Nanobody replacements against an HTH gntR-type domain-containing protein

Target, an HTH gntR-type domain-containing protein from Oscillospiraceae (possibly one domain of it): MEYYSAEPRNDSTWGKSSSLHVYQMLRGSILTQKLAPGTRLTETAVAKDLCVSLTPVRQAFSMLATQGLLAVFPYRGTFVTILTKEYANDIISIRKVLEPLACDLAFEHLTPADADYLYLQCEMADIKAKSGNILASIDYDIRFHEFFFEKSNNALLLQVWDTMKNRVAFFQAGTKHIITSKVPLLVNRHGEMIRAVRQMDREALLAAMIAHLEITMCNAKLPSAREISYL

Starting nanobody (VHH): QVQLVESGGGLVQAGGSLRLSCTASGRISSLDYMAWFRQAPGKEREFLATVDLNEDELYYMDSVKGRFTISRDKGKNTVYLQMDSLKPEDTAVYYCTAFDYKNPDLFYWGQGTQVTVSS

Computed backbone of the complex, before any changes:
């Protein structure tokens, strides 16, 4: 097994536990498809490959399963989740409720200068993608959407987003690997939302977020659940 | 709390050069990037170039690639923008920014420095 390996940021706020390290390596491996969708994983094989004990591996598997990145089947094993059309539709349907709500609640706390932050997230995502750093590119895309949850002043809504954001990252990784070479730049796909914030136009922002989510699903070609099998 | 101070703006003839500098002070250890933006009269702010403070990687927008060079002096916590082959359309207020990509509250702006390119 070849795993994603990234240098930890020099950031004292990050935990140093073995379970967090294993989690981040496995998550990165899934999102970059070094661990391909449908790959079977076992705790013992991962522990051997990473030279760690079973406990941090079990904790990482539990977190990834809860986040939908691992699919667990009793008596059959644990597999890297396959992004199906049905699962992608489920993710988008939830986002179409949560993200416009976050935008609406955040609007009371937005300023035109916030458009500069949002614009920068998109430019950085495109820069990282061009340099081949797909994981960082996805993180910047997630930061764009997360901004509205942070500005909503609704801590419970932000916690709901926290449970969803790894599924959103998984969606982004899966669609980038399936979509052909004609994917528009992120700065262009988010442009109407950025302009709406700069112009302080609430209705334009809400409409642009919904339209963005609908276009995102239209650009993906994904297998149906009936077309796939976990071995 | 981070303070950014730009300098080096001014009036220059078309085809000329200027070097802008931006010095950061305060709690700068949490920042990931320093970057340059500009804003021409009646236009939106435009991102130009950035340096990754952790990896020392440099990134440029296509609009300035080949004419502008971003560089860094770690010892002085200073970032430079060398602007060559200047055109009248480069006339703008140039802003330095510094940010942590995960925390929007750690996104700081300088006051800006005027660059005017005469024909």
């Amino acid at each position: 097994m070849e795993y994603y390996s990234a240098e930890p940021r020099n950031d004292s706020t990050w935990g140093k536990s073995s379970s967090l390290h294993v989690y981040q390596m496995l998550r990165g491996s899934i999102l970059t498809q070094k661990l391909a969708p449908g790959t079977r994983l076992t705790e013992t094989a991962v522990a051997k490959d990473l030279c760690v004990s079973l406990t941090p591996v079990r904790q990482a598997f539990s977190m990834l399963a809860t986040q939908g990145l691992l699919a667990v089947f009793p008596y059959r094993g644990t597999f890297v989740t396959i992004l199906t059309k049905e699962y992608a539709n489920d993710i988008i349907s939830i986002r179409k409720v949560l993200e416009p709500l976050a935008c609406d609640l955040a609007f009371e706390h937005l300023t035109p200068a916030d458009a500069d932050y949002l614009y920068l997230q998109c430019e950085m995502a495109d820069i990282k993608a061009k340099s081949g750093n797909i994981l960082a590119s996805i993180d910047y895309d997630i930061r764009f959407h997360e901004f509205f949850f942070e500005k909503s002043n609704n801590a419970l809504l932000l916690q709901v987003w926290d449970t969803m954001k790894n599924r959103v990252a998984f969606f982004q990784a899966g669609t980038k690997h399936i979509i052909t070479s004609k994917v528009p730049l992120l700065v262009n796909r988010h442009g109407e939302m950025i302009r709406a914030v700069r112009q302080m136009d609430r209705e334009a922002l809400l409409a642009a977020m919904i339209a963005h989510l609908e276009i995102t699903m239209c650009n993906a070609k994904l297998p149906s659940a009936r077309e796939i099998s976990y071995l | 709390q981070v303070q950014l101070v730009e300098s080096g703006g001014g009036l220059v003839q078309a085809g000329g050069s200027l070097r802008l500098s931006c010095t950061a002070s305060g709690r700068i250890s949490s920042l990931d990037y320093m970057a340059w933006f500009r804003q021409a009269p009646g236009k939106e702010r435009e991102f130009l170039a950035t340096v990754d403070l952790n990896e020392d990687e440099l990134y440029y927008m296509d609009s300035v690639k080949g004419r502008f060079t971003i560089s860094r002096d770690k010892g002085k916590n200073t970032v430079y923008l060398q602007m060559d082959s200047l055109k009248p359309e480069d006339t703008a207020v140039y802003y330095c920014t510094a940010f942590d990509y995960k925390n929007p509250d750690l996104f700081y702006w300088g006051q800006g420095t005027q660059v005017t390119v005469s024909s």

The site was a helical surface where target Y117, Y119, L120, M124, I127, Y140 and F147 offered nonpolar contact among the charged D116, E123, K128 and R143. The nanobody covered it with its CDR loops and with framework residues including F37, F47 and W109. Numbering runs sequentially along each chain and follows no antibody scheme.

All structures and binding outcomes here were predicted, and none was measured. Each trial made replacements in the working design, meaning the best design up to that point.

1. The first trial made D100K and F107G in CDR3. Binder D100 had no lasting contact with the target, while F107 lay against target D116, Y117 and L120. The variant was predicted to bind more weakly and was set aside. It could not be placed on the target with confidence. Glycine probably left the ring's space unfilled, although the charge reversal at 100 may also have mattered.

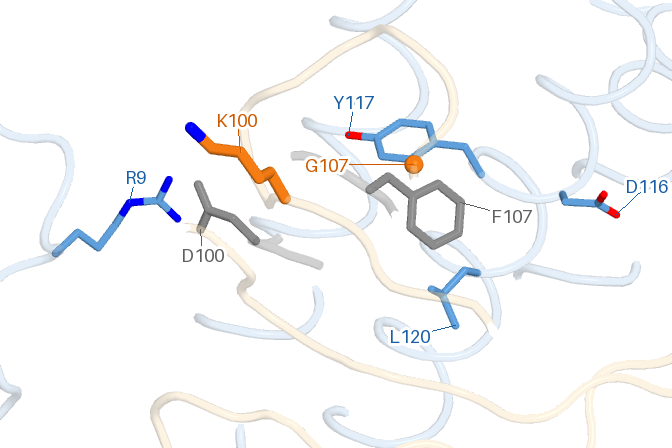
F107G and D100K near target R9, D116, Y117 and L120, with old side chains gray, new ones orange and target residues blue. The close-ups each come from a single predicted structure, whose polar contacts are dashed; the text goes by what most predictions agree on, which may be fewer bonds.

2. Y101S and F107L replaced two CDR3 rings, the first resting on target Y140 and the second on target D116, Y117 and L120. The prediction was for tighter binding, and this became the working design. L107 kept the phenylalanine's partners. S101 still touched Y140, now hydrogen-bonded to it, and made a backbone hydrogen bond to target Q121. Smaller side chains may have let the loop settle into these bonds, but neither replacement could be credited alone.

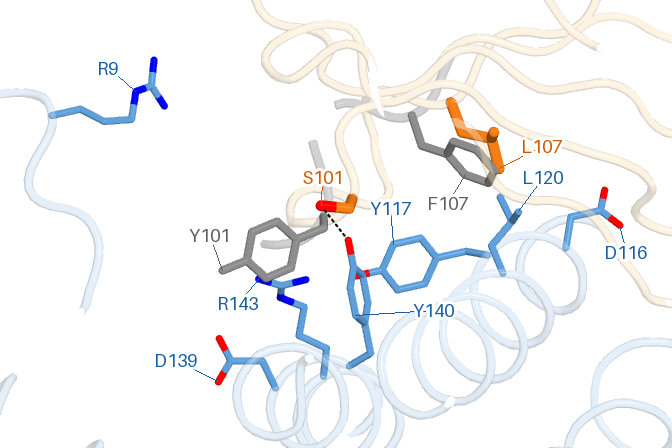
Y101S and F107L, with target residues including D116, Y117, L120 and Y140.

3. S101Y was paired with L106G. Binder S101 had hydrogen-bonded to target Q121 and Y140, whereas L106 had no regular target partner. Predicted binding was much weaker, so the working design stood. No reliable complex emerged. Tyrosine had been accommodated at 101 in the starting design, so the loss may have combined forfeited hydrogen bonds with a loop loosened by glycine.

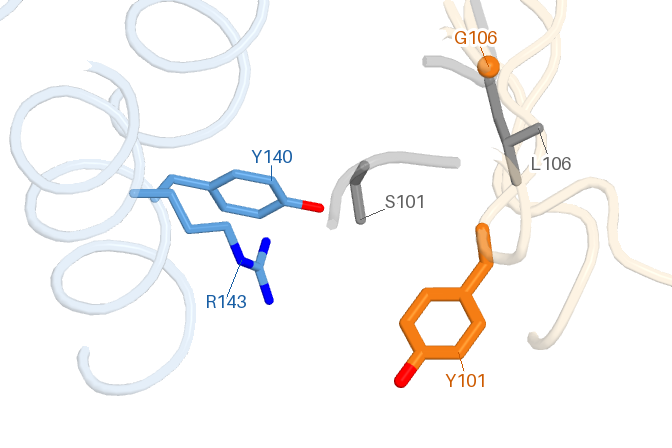
S101Y and L106G overlaid on the earlier design's pose, with target Y140 and R143.

4. This trial combined E55L and Y59L in CDR2 with P104E and L107D in CDR3. Binder E55 had no steady partner, Y59 met target I127 and hydrogen-bonded to K128, P104 sat against target Y117 and F147, and L107 covered target D116, Y117 and L120. The variant, predicted to bind far more weakly, was dropped. Its placement was uncertain. One plausible cause was aspartate at 107, which would bring negative charge beside acidic D116 and nonpolar L120.

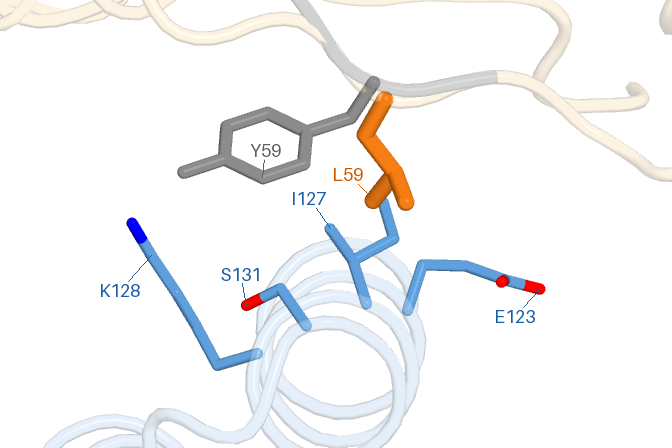
Y59L overlaid on the earlier design's pose, with target E123, I127, K128 and S131.

5. P104W and L107H changed the binder proline lying on target Y117 and F147 and the leucine lying on target D116, Y117 and L120. Much weaker binding was predicted, and neither was kept. There was no dependable pose to inspect. Tryptophan may have been too bulky or lacked proline's hold on the loop shape, and the more polar histidine may have suited L120 poorly.

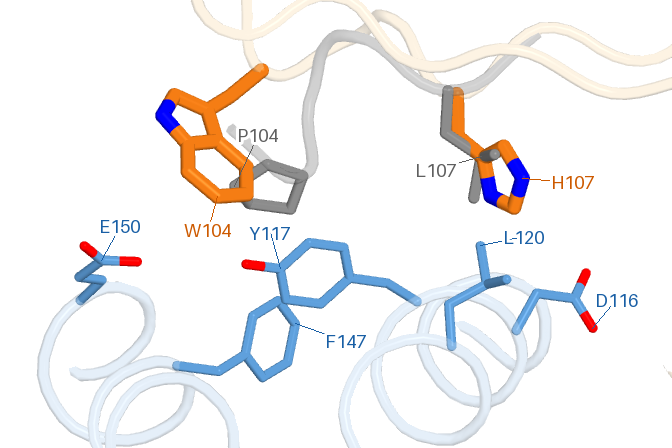
P104W and L107H overlaid on the earlier design's pose, with target D116, Y117, L120, F147 and E150.

6. N54D in CDR2 accompanied S101I in CDR3. Binder N54 made no consistent contact, and S101 hydrogen-bonded to target Q121 and Y140. This pair was predicted to bind more tightly and was carried forward. I101 packed against target Q121, M124 and Y140, with backbone hydrogen bonds to Y117 and Q121, while D54 found no partner. Elsewhere, binder F47 and F99 reached target M124, and binder D52 regained a salt bridge to target K128 seen at the start. Binder F47 left target L120, M61 left target E123, and Y59 lost its hydrogen bond to K128. Fuller nonpolar cover of M124 probably outweighed these losses.

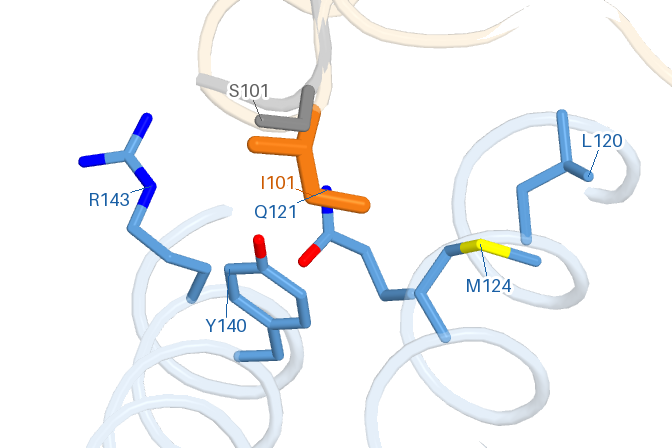
S101I with target L120, Q121, M124, Y140 and R143.

7. Next came Y33R in CDR1 and I101V in CDR3. Binder Y33 had rested on target M124 and hydrogen-bonded to Y140, and I101 had packed on both, as well as on Q121. The modelled binding was far weaker, leaving the working design unchanged. No confident arrangement was found. Arginine likely made a poor substitute for a ring beside M124, and the shorter valine may have filled less of that patch.

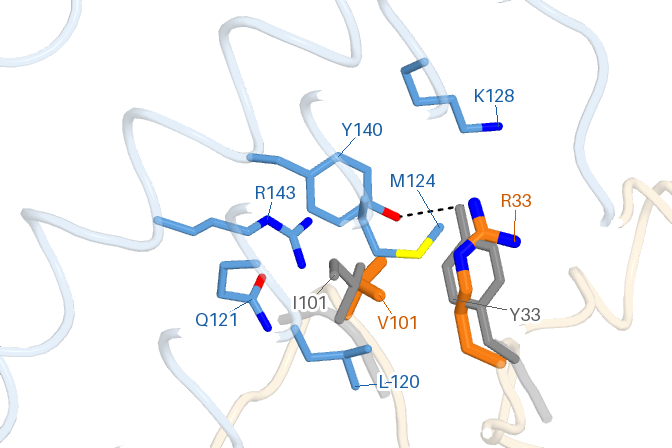
I101V and Y33R with target L120, Q121, M124, K128, Y140 and R143.

8. Y59L and F99M exchanged binder rings for nonaromatic side chains. Y59 had touched target I127, and F99, in CDR3, had lain across target L120 and M124. The variant was predicted to bind much more weakly and was not retained. Its contacts could not be assigned reliably. Flexible methionine may have covered the helix less well than a flat ring, but its effect was not separated from that of Y59L.

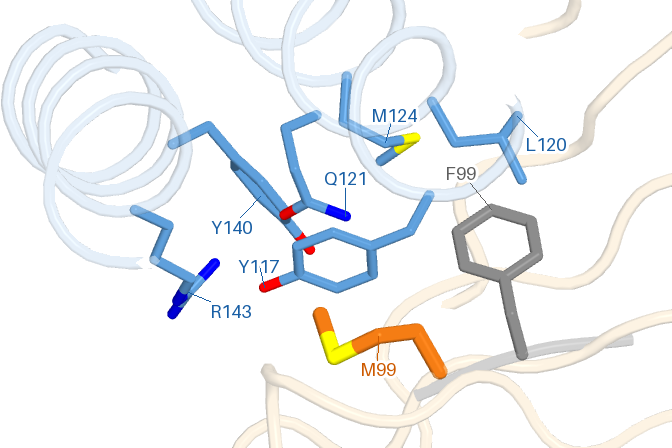
F99M with target Y117, L120, Q121, M124, Y140 and R143.

9. D100N and N103D moved a negative charge along CDR3, between two residues that only grazed target Y117. Binding was predicted to be tighter, and both entered the working design. The new residues also just brushed Y117, so the contacts did not explain the gain.

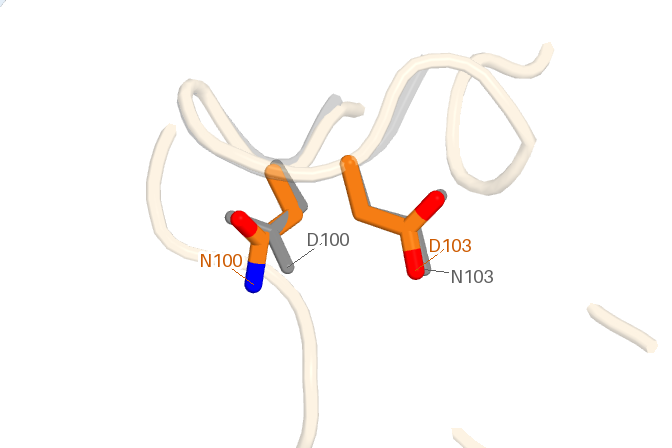
N103D and D100N, with no target residue near enough to draw.

10. Y33V and P104I introduced branched nonpolar side chains. Binder Y33 had packed against target M124 and Y140, hydrogen-bonding to the latter, and P104 had met target Y117 and F147. With far weaker binding predicted, the pair was discarded. The complex could not be modelled confidently. Nonpolar character alone was apparently insufficient, since valine lacks tyrosine's reach and hydroxyl, and isoleucine lacks proline's backbone constraint.

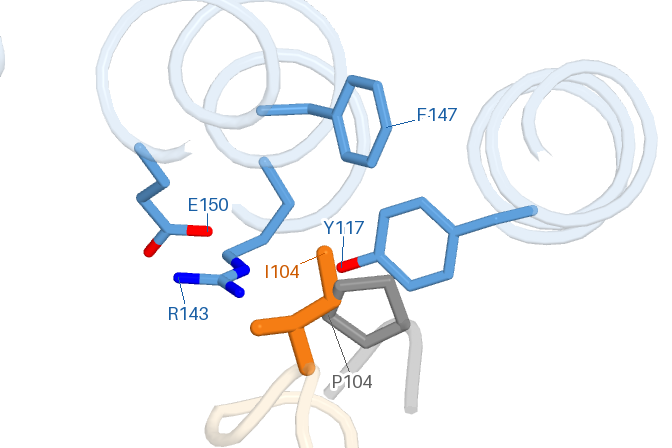
P104I with target Y117, R143, F147 and E150.

11. N100T and I101P altered neighbours in CDR3. N100 had skimmed target Y117, while I101 had packed on target Q121, M124 and Y140 and bonded through its backbone to Y117 and Q121. The variant was predicted to bind far more weakly, and the working design stayed. T100 had no stable contact. P101 kept the Y117 bond and Y140 packing but lost Q121 and M124, perhaps because proline has no backbone NH and restricts the loop. Binder Y33 also lost its hydrogen bond to target Y140, T50 its contact with target M124, and D52 its salt bridge to target K128. New contacts, including a salt bridge from binder D62 to target K130, evidently did not compensate.

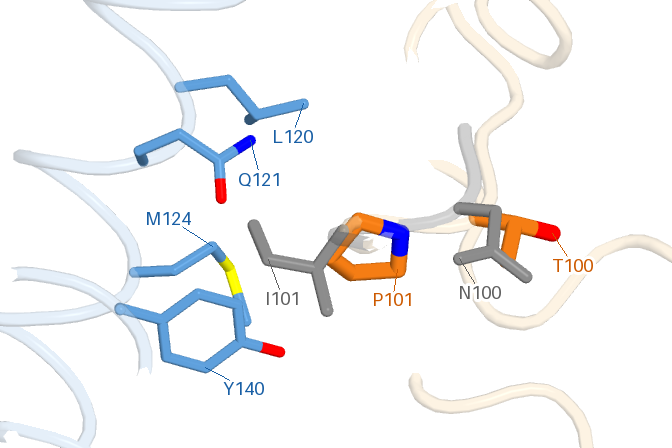
I101P and N100T with target L120, Q121, M124 and Y140.

12. Y59L and P104E were tried without their companions from trial 4. Binder Y59 had leaned on target I127, and P104 on target Y117 and F147. Predicted binding weakened, and neither was adopted. L59 touched target I127 and K128. E104 kept proline's partners and formed salt bridges with target R143 and K151, but lay close to target E150. Binder E57 and D62 added salt bridges to target K128 and K130, respectively. Repulsion from E150, a less rigid loop or the missing ring at 59 may have cost more than these ion pairs returned.

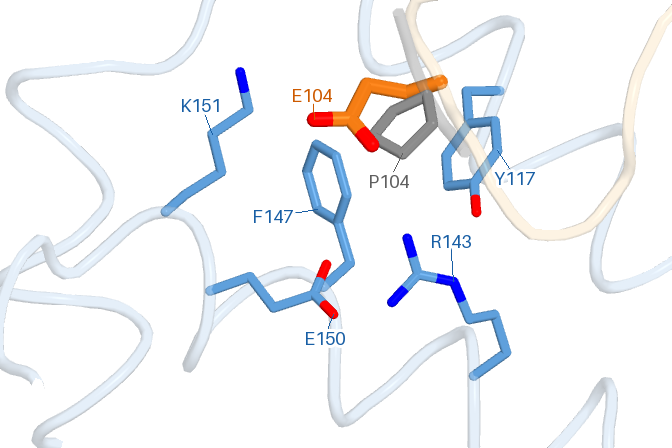
P104E with target Y117, R143, F147, E150 and K151.

13. M34I, E55D, F99W and K102R were made together. Binder M34 in CDR1 and E55 in CDR2 lacked steady target contacts, F99 covered target L120 and M124, and the K102 backbone hydrogen-bonded to target R143. The result was predicted to bind more tightly and became the working design. W99 and R102 kept those interactions, and I34 and D55 gained none. Binder F47 returned to L120, while I101 lost touch with M124. The broader tryptophan ring may have filled the nonpolar patch better, though no replacement was tested alone.

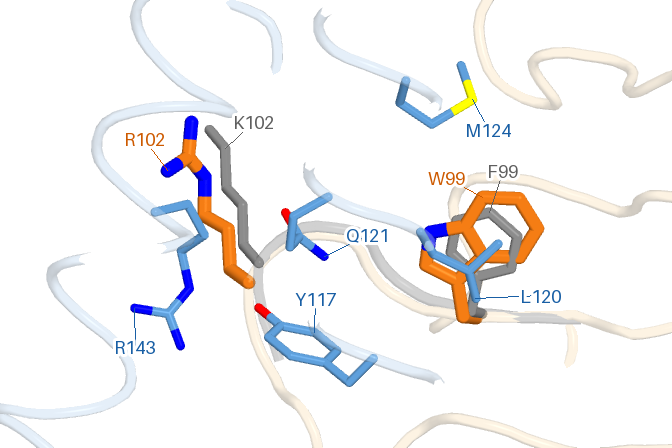
F99W and K102R with target Y117, L120, Q121, M124 and R143.

14. I101Y and P104I enlarged two CDR3 side chains. I101 had packed on target Q121 and Y140, with backbone bonds to Y117 and Q121, and P104 had sat on target Y117 and F147. The prediction was for much weaker binding, so both were left out. No trustworthy pose resulted. Each replacement had appeared in an earlier unfavorable pair, suggesting that extra bulk or the loss of proline disturbed the loop's fit.

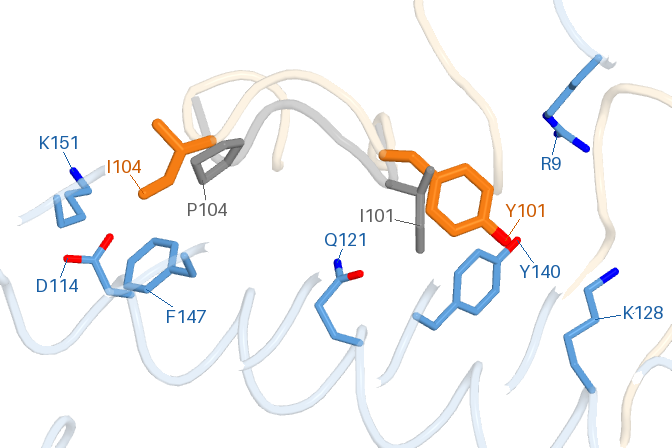
I101Y and P104I overlaid on the earlier design's pose, with target residues including Q121, Y140 and F147.

15. D54N and L107F restored two starting residues. Binder D54 had no persistent partner, and L107 lay on target D116, Y117 and L120. This variant was predicted to bind more weakly and was not kept. N54 touched target R9, and F107 met the same residues as leucine. Binder W99 and N100 gained contacts with Y117, and Y59 with target M124, but binder W109 lost a hydrogen bond to D116 and I101 its packing on target Q121. The larger ring may have shifted the loop, consistent with trial 2, although position 107 never changed alone.

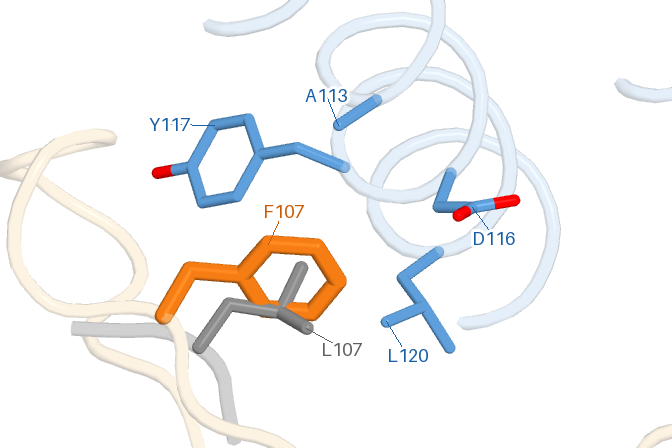
L107F with target A113, D116, Y117 and L120.

The best design overall came from trial 13. It carried M34I, N54D, E55D, F99W, D100N, Y101I, K102R, N103D and F107L, had a confidently modelled interface, and was predicted to bind far more tightly than the start.

Final nanobody: QVQLVESGGGLVQAGGSLRLSCTASGRISSLDYIAWFRQAPGKEREFLATVDLDDDELYYMDSVKGRFTISRDKGKNTVYLQMDSLKPEDTAVYYCTAWNIRDPDLLYWGQGTQVTVSS

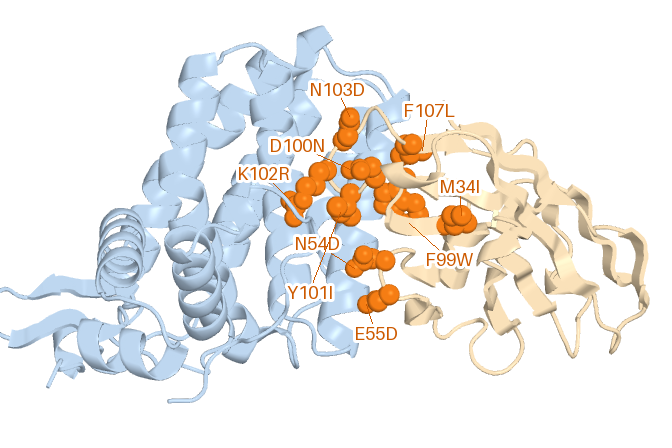
The whole final complex, with the target pale blue, the binder pale orange and side chains that differ from the start as orange spheres.

The predictions favored broad nonpolar cover of the target from Y117 to I127. Binder F37 and F47 lay over target Y119 and L120, a large aromatic at binder 99 over L120 and M124, and leucine at binder 107 over D116, Y117 and L120. Isoleucine suited binder 101, packing on target Y140 while its backbone bonded to Y117 and Q121, and proline suited binder 104 against target Y117 and F147. Binder tyrosines 33 and 59 combined packing with hydrogen bonds to target Y140 and K128, respectively. Further polar links joined binder D52 to target K128, binder W109 to target D116, and the binder R102 backbone to target R143.

The predictions disfavored designs that removed the rings at binder 33, 59 or 99, replaced P104, put proline or tyrosine at 101, or put glycine or a polar residue at 107. These replacements always came with others, so their individual costs remained inferences. Added salt bridges did not secure tighter predicted binding when the residues shaping this interface were changed.